How do you get a helical minibinder to hold a surface where small and branched nonpolar side chains lie among acidic and basic ones? Covering the nonpolar groups is favorable, but stripping water from a nearby charge is costly unless it finds a partner. That was the problem posed by this site on a DUF3572 family protein from Alphaproteobacteria.

Target sequence: MRHEDAHVLAIRTLGWMASQEGLLDGFLSVSGASAEDLRTQADDPDFLTGVLDYLLMEDRWVLECAAELGVQPETIMGARTVLGRGDLRHWT

Starting binder, 85 residues: MSKKERIEALERRFSRYFHIVVRYGVRRLLLRHKIARKRHEGNPAYEPIIRALEADTRAIEIELRKYLRLLHETESELRRARAAN

Computed backbone of the complex, before any changes:
């Protein structure tokens, strides 16, 4: 999975969460992010790893999201791994 | 209507506008990534497609600005309602 594909999938995941009752609100509550933070940082890989980390807390959410997006659940997990290592030169 | 009921109504309105803003924002980002990918490929046959995608992006940006104004207005009204005694 290329970094650009993981990035786009994370944005699609954010869109899916926004269409679900309570998921996006739950993420913002836990993270402390505001509506403006989400609007200004929705393309930021570091912000998007936090979005994916929240989704990955619940297997049911991952399965439902993957089905809606037409991907395998492990593709979402793989995207989190790739996106979280956006600059792979960091080893420590 | 009580202060508590007014605040709760404003909070529901804020949440509705916020979710709309997020959905339009995501659609805008996905269009921008699609345009960037097609430009990188450099195929001149894509130029009419890119122009159509750019028009879609502008339409989305108009809706996004509208709902951002509504969101900010609701936030301001909420702050005033919470501060009143």
């Amino acid at each position: 999975m290329r970094h650009e594909d993981a990035h786009v999938l994370a944005i699609r995941t954010l869109g899916w969460m926004a269409s679900q009752e309570g998921l996006l609100d739950g993420f913002l509550s836990v993270s402390g992010a505001s509506a403006e933070d989400l609007r200004t940082q929705a393309d930021d890989p570091d912000f998007l790893t936090g979005v994916l980390d929240y989704l990955l807390m619940e297997d049911r959410w991952v399965l439902e999201c993957a089905a809606e997006l037409g991907v395998q659940p492990e593709t979402i997990m793989g995207a989190r791994t790739v996106l979280g290592r956006g600059d792979l030169r960091h080893w420590t | 209507m009580s202060k508590k009921e007014r605040i709760e109504a404003l909070e529901r309105r804020f949440s509705r506008y916020f979710h709309i803003v997020v959905r339009y924002g995501v659609r805008r980002l996905l269009l921008r990534h699609k345009i960037a990918r097609k430009r990188h490929e450099g195929n001149p046959a894509y130029e009419p497609i890119i122009r159509a995608l750019e028009a879609d992006t502008r339409a989305i940006e108009i809706e996004l600005r509208k709902y951002l104004r509504l969101l900010h207005e609701t936030e301001s009204e909420l702050r005033r309602a919470r501060a009143a005694n």

Each effect below came from comparing modelled interfaces, so both structures and outcomes were computed rather than measured. The starting binder touched the target mainly through helix 1, with L68 reaching in from helix 2. Every trial was made on the working design, meaning the best one up to that point, and compared with it.

In trial 1, the L30R variant's predicted affinity sank below the starting design's. Binder L30, on helix 1, had rested against target I11 and R12. The arginine variant took a different pose, with its new positive charge near target R39. Trading a nonpolar contact for a charge beside target R12 may have made the original pose less favorable.

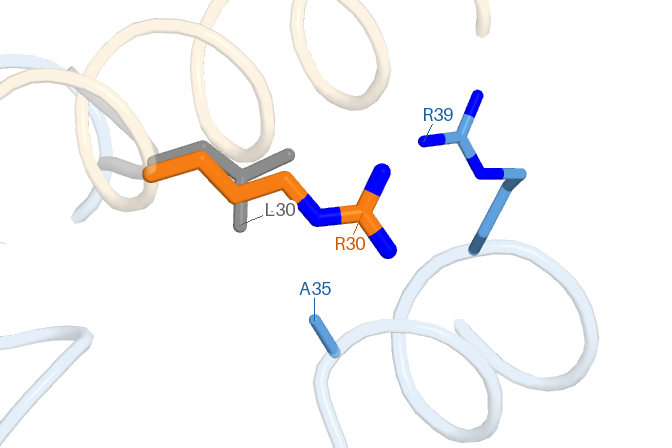
L30R near target A35 and R39, with the old binder laid onto the new pose, the old side chain gray, the new one orange and target residues blue. In every panel, a dashed line is a polar contact in that particular model; the text follows the consensus of the predictions, so the two can differ.

Modelled binding after H19R, in trial 2, remained comparable. On helix 1, histidine had leaned on target A18, whereas arginine only grazed A18, Q20, E21 and L24. Contacts appeared elsewhere, including a hydrogen bond from binder S15 to target D25, but brought no clear advantage, so the starting design stayed.

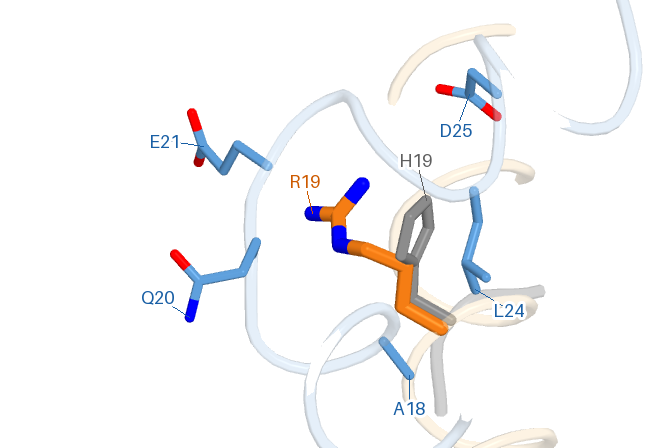
H19R with target A18, Q20, E21, L24 and D25.

Trial 3 introduced V22K, and the predicted outcome was a steep decline. Binder V22, on helix 1, had nestled among target A18, L24 and L38. With lysine, the binder could not be placed reliably, probably because a long, charged side chain had neither room nor a partner in that nonpolar patch.

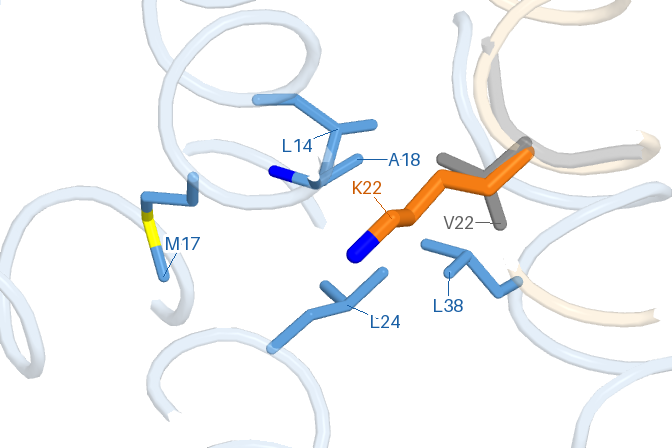
V22K laid onto the earlier design's pose, with target L14, M17, A18, L24 and L38.

The H33Y variant's computed affinity fell far below the working design's in trial 4. Binder H33, further along helix 1, had touched target H7, V8 and I11 while hydrogen bonding to D43. The variant had no dependable pose. Tyrosine can also hydrogen bond, but its greater size and reach may not have suited that geometry.

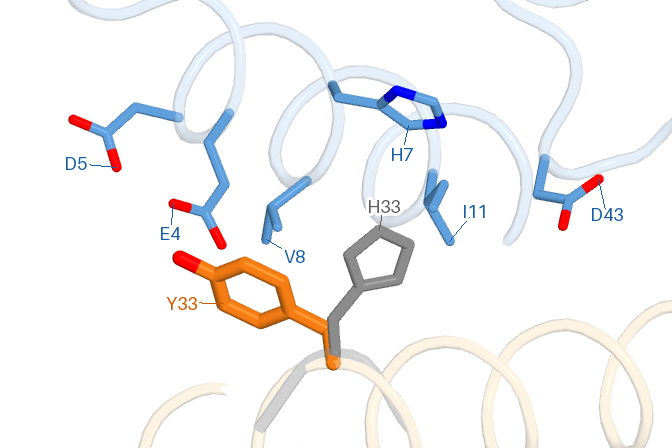
H33Y among target E4, D5, H7, V8, I11 and D43.

After H19R+H72D in trial 5, predicted binding improved, and both substitutions entered the working design. Binder R19 exchanged histidine's contact with target A18 for glancing ones with A18, Q20 and L24. Position 72, on helix 2, had no consistent target contact before or after. Since H19R alone had been neutral, the gain presumably involved H72D, alone or in combination, although the contacts did not explain it.

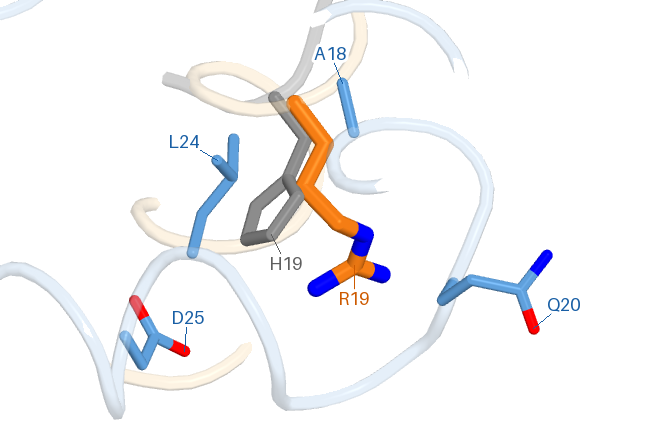
The H19R substitution of H19R+H72D, with target A18, Q20, L24 and D25.

The substitution in trial 6 was H33I, and modelled binding declined sharply. In this working design, binder H33 had contacted target V8 and hydrogen bonded to D43. Isoleucine's side chain cannot make that bond, and no trustworthy pose emerged. Together with the tyrosine result, this suggested that the site favored histidine's particular mix of shape and polarity.

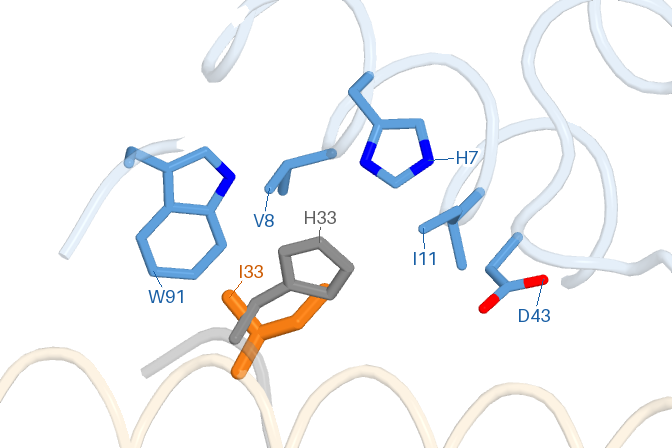
H33I with target H7, V8, I11, D43 and W91.

In trial 7, the H40R variant's expected affinity rose above the working design's. Binder H40, on helix 1, had made no lasting contact, while arginine formed a salt bridge with target E4. Binder H33 also regained contact with target I11. A longer, reliably charged side chain probably reached an acid that histidine could not use, and R40 was carried forward.

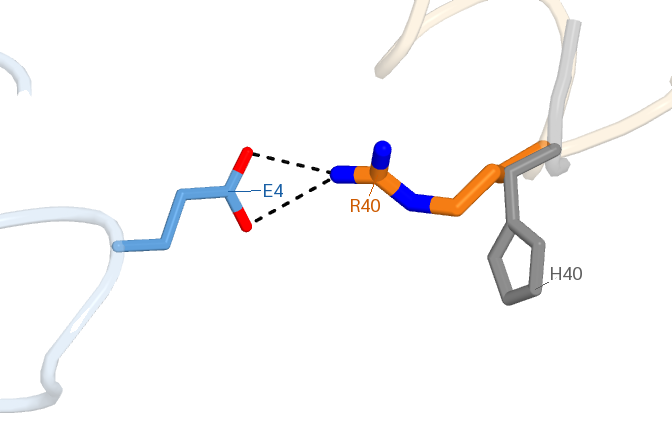
H40R and target E4.

Computed binding deteriorated after L29D in trial 8. Binder L29, on helix 1, had lain against target I11, A42 and D43. Aspartate kept only D43, putting two negative charges together, and binder H33 lost target I11. Repulsion and reduced nonpolar contact were both plausible causes, and leucine stayed.

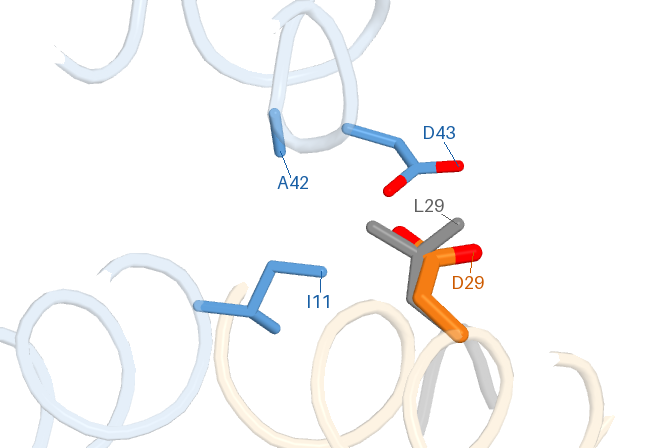
L29D beside target I11, A42 and D43.

Trial 9 made two substitutions, V22Y+L29M, and the predicted result was a large decline. Binder V22 had been surrounded by target L14, A18, L24 and L38, and binder L29 had met target I11, A42 and D43. The variant's placement was uncertain. Crowding by tyrosine seemed a reasonable explanation, but neither substitution was tested alone.

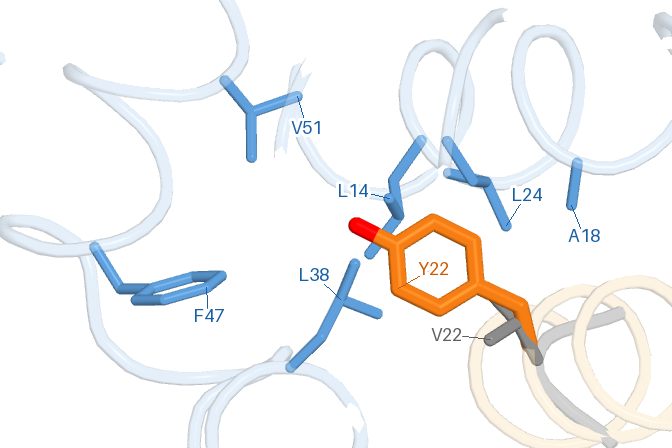
V22Y from V22Y+L29M, laid onto the earlier design's pose, with target L14, A18, L24, L38, F47 and V51.

The V21A variant's modelled affinity dropped below the working design's in trial 10. Binder V21, on helix 1, had pressed against target R39. Alanine did not maintain that contact, and binder H33 again lost target I11. Arginine's hydrocarbon stem offers a packing surface, which a lone methyl group was probably too short to reach.

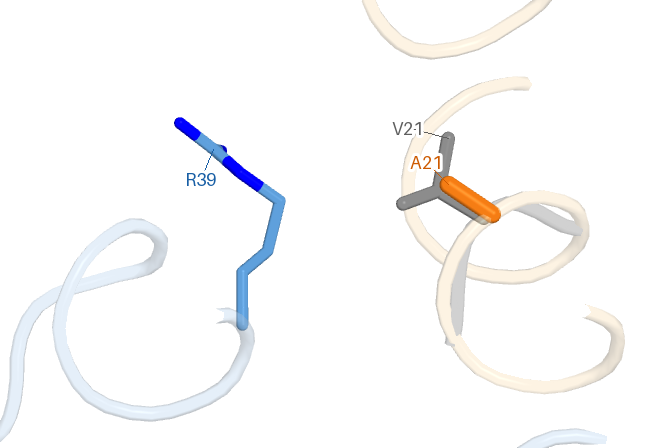
V21A and target R39.

Predicted binding after R23K, in trial 11, deteriorated. Both side chains at this helix 1 position touched target A18, so the contacts offered no explanation. Lysine preserved the charge, which hinted that arginine's reach or broader hydrogen bonding capacity mattered. R23 was retained.

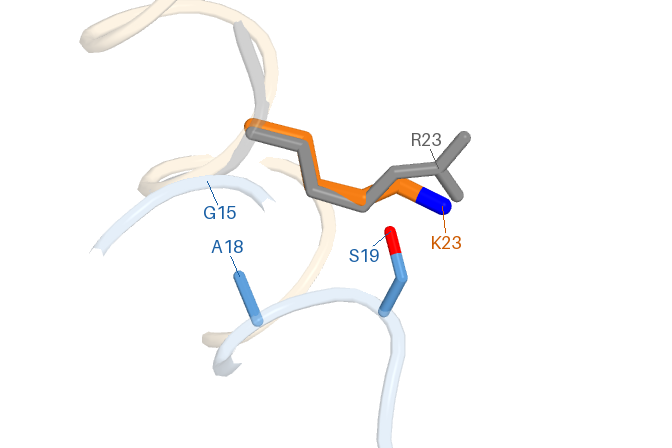
R23K with target G15, A18 and S19.

Trial 12 changed helix 2 with L68S, and the computed outcome was an improvement. Leucine had rested on target R39, which serine merely brushed. That arginine now lay against binder L71 and formed a salt bridge with binder D72, the aspartate from trial 5. Removing bulk may have given it access to better partners, and S68 joined the working design.

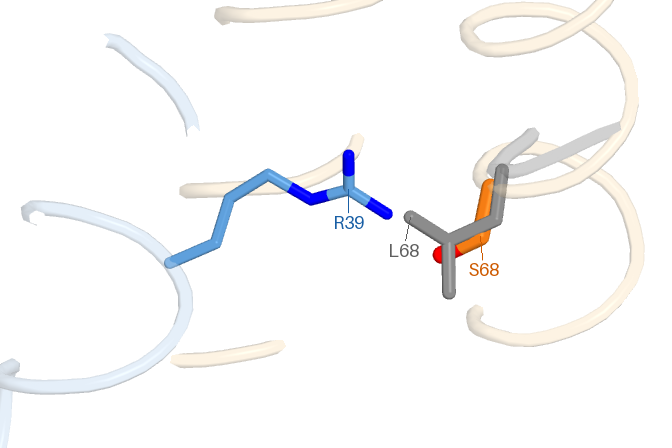
L68S and target R39.

In trial 13, the V26I variant's predicted affinity sank far below the working design's. Binder V26, on helix 1, had fitted against target I11, L14 and G15, and isoleucine lost I11. Binder F14, S15 and F18 also lost their respective contacts with target A35, D25 and L24. Glycine lets helices approach closely, so even one extra carbon opposite target G15 may have shifted the binder helix.

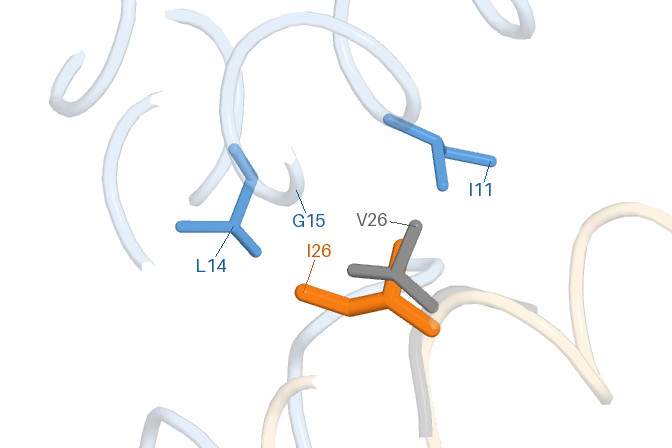
V26I against target I11, L14 and G15.

Modelled binding after F18Y+V26G deteriorated greatly in trial 14. Binder F18, on helix 1, had touched target L24, L28, A35, L38 and R39, while binder V26 had covered target I11, L14 and G15. No reliable arrangement was found for the variant. Tyrosine might have buried an unpaired hydroxyl, and glycine might have left a cavity or loosened the helix, but their effects could not be separated.

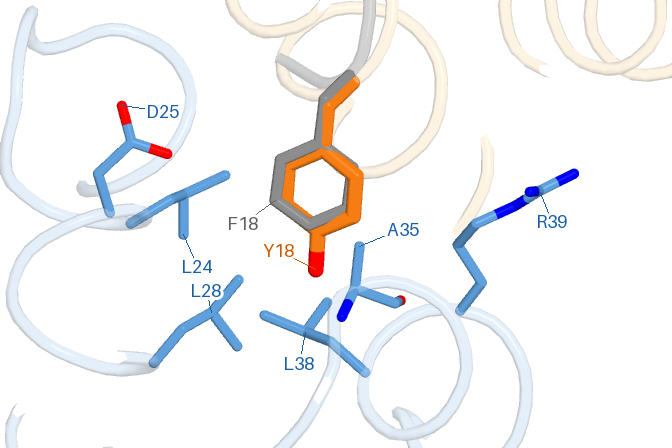
F18Y from F18Y+V26G, laid onto the earlier design's pose, with target L24, D25, L28, A35, L38 and R39.

The binder received F18L in trial 15, and predicted binding improved. Of phenylalanine's target neighbors, leucine kept A35 and L38 and gave up L24, L28 and R39. The contacts alone did not account for the gain, though a smaller nonpolar side chain may have seated more comfortably. The substitution was kept.

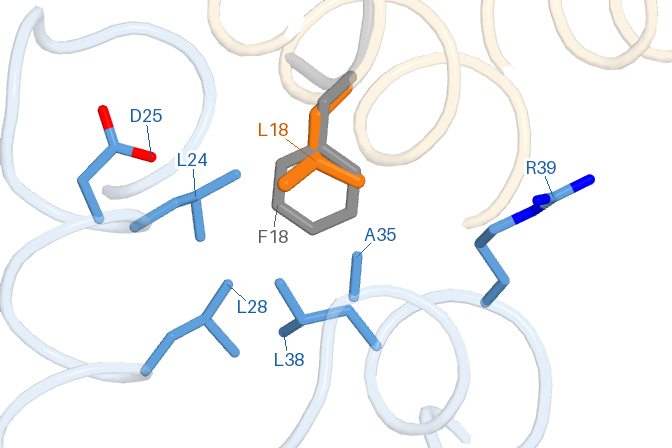
F18L with target L24, D25, L28, A35, L38 and R39.

The V21Y variant's expected affinity stayed about level with the working design's in trial 16. Like valine, tyrosine lay against target R39. Binder S68 gained hydrogen bonding to that arginine, but binder R19 lost target E21, and binder R23 lost a hydrogen bond to the backbone of target A18. These changes may have cancelled out, and valine stayed.

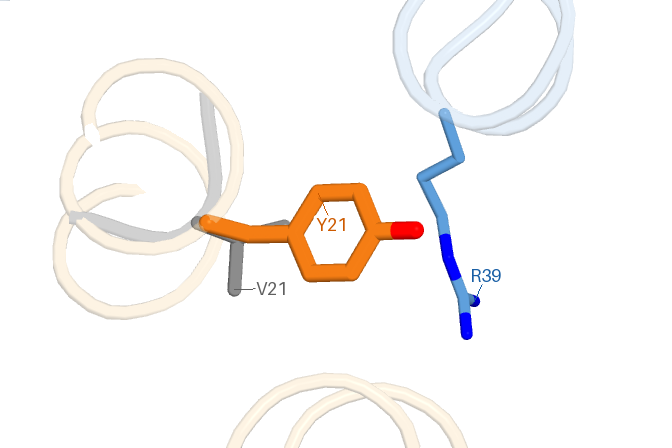
V21Y and target R39.

The best design overall carried F18L+H19R+H40R+L68S+H72D. It was predicted to bind far better than the start, and its interface was modelled with confidence.

Final sequence: MSKKERIEALERRFSRYLRIVVRYGVRRLLLRHKIARKRREGNPAYEPIIRALEADTRAIEIELRKYSRLLDETESELRRARAAN

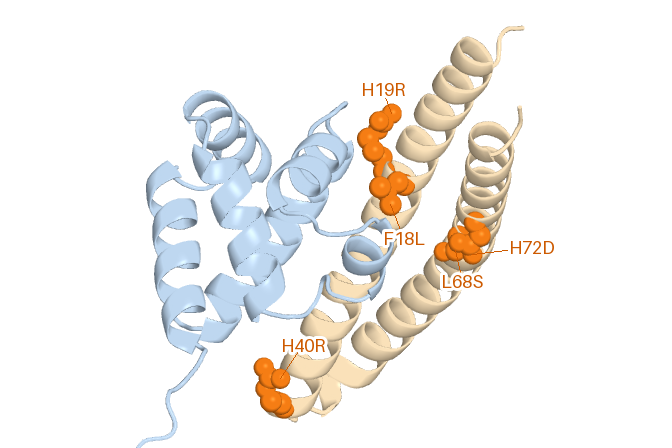
The whole final complex, with the target pale blue, the binder pale orange and the side chains that differ from the start as orange spheres.

For this target, the predictions favored a closely fitted nonpolar stripe along binder helix 1: leucine at 18 against target A35 and L38, valines at 22 and 26 around target L14, and leucines at 29 and 30 around target I11. Beside that stripe, they favored histidine at 33 bonded to target D43, arginine at 23 against target A18, and arginine at 40 paired with target E4. Position 19 accepted histidine or arginine. Target R39 was best served by something larger than alanine at binder position 21 and a small serine at 68, with binder L71 and D72 supplying packing and an opposite charge.

The predictions argued against charges at binder positions 22, 29 and 30, extra bulk at 26, lysine at 23, and tyrosine or isoleucine at 33. V22Y+L29M and F18Y+V26G were also strongly disfavored, though each was judged only as a pair.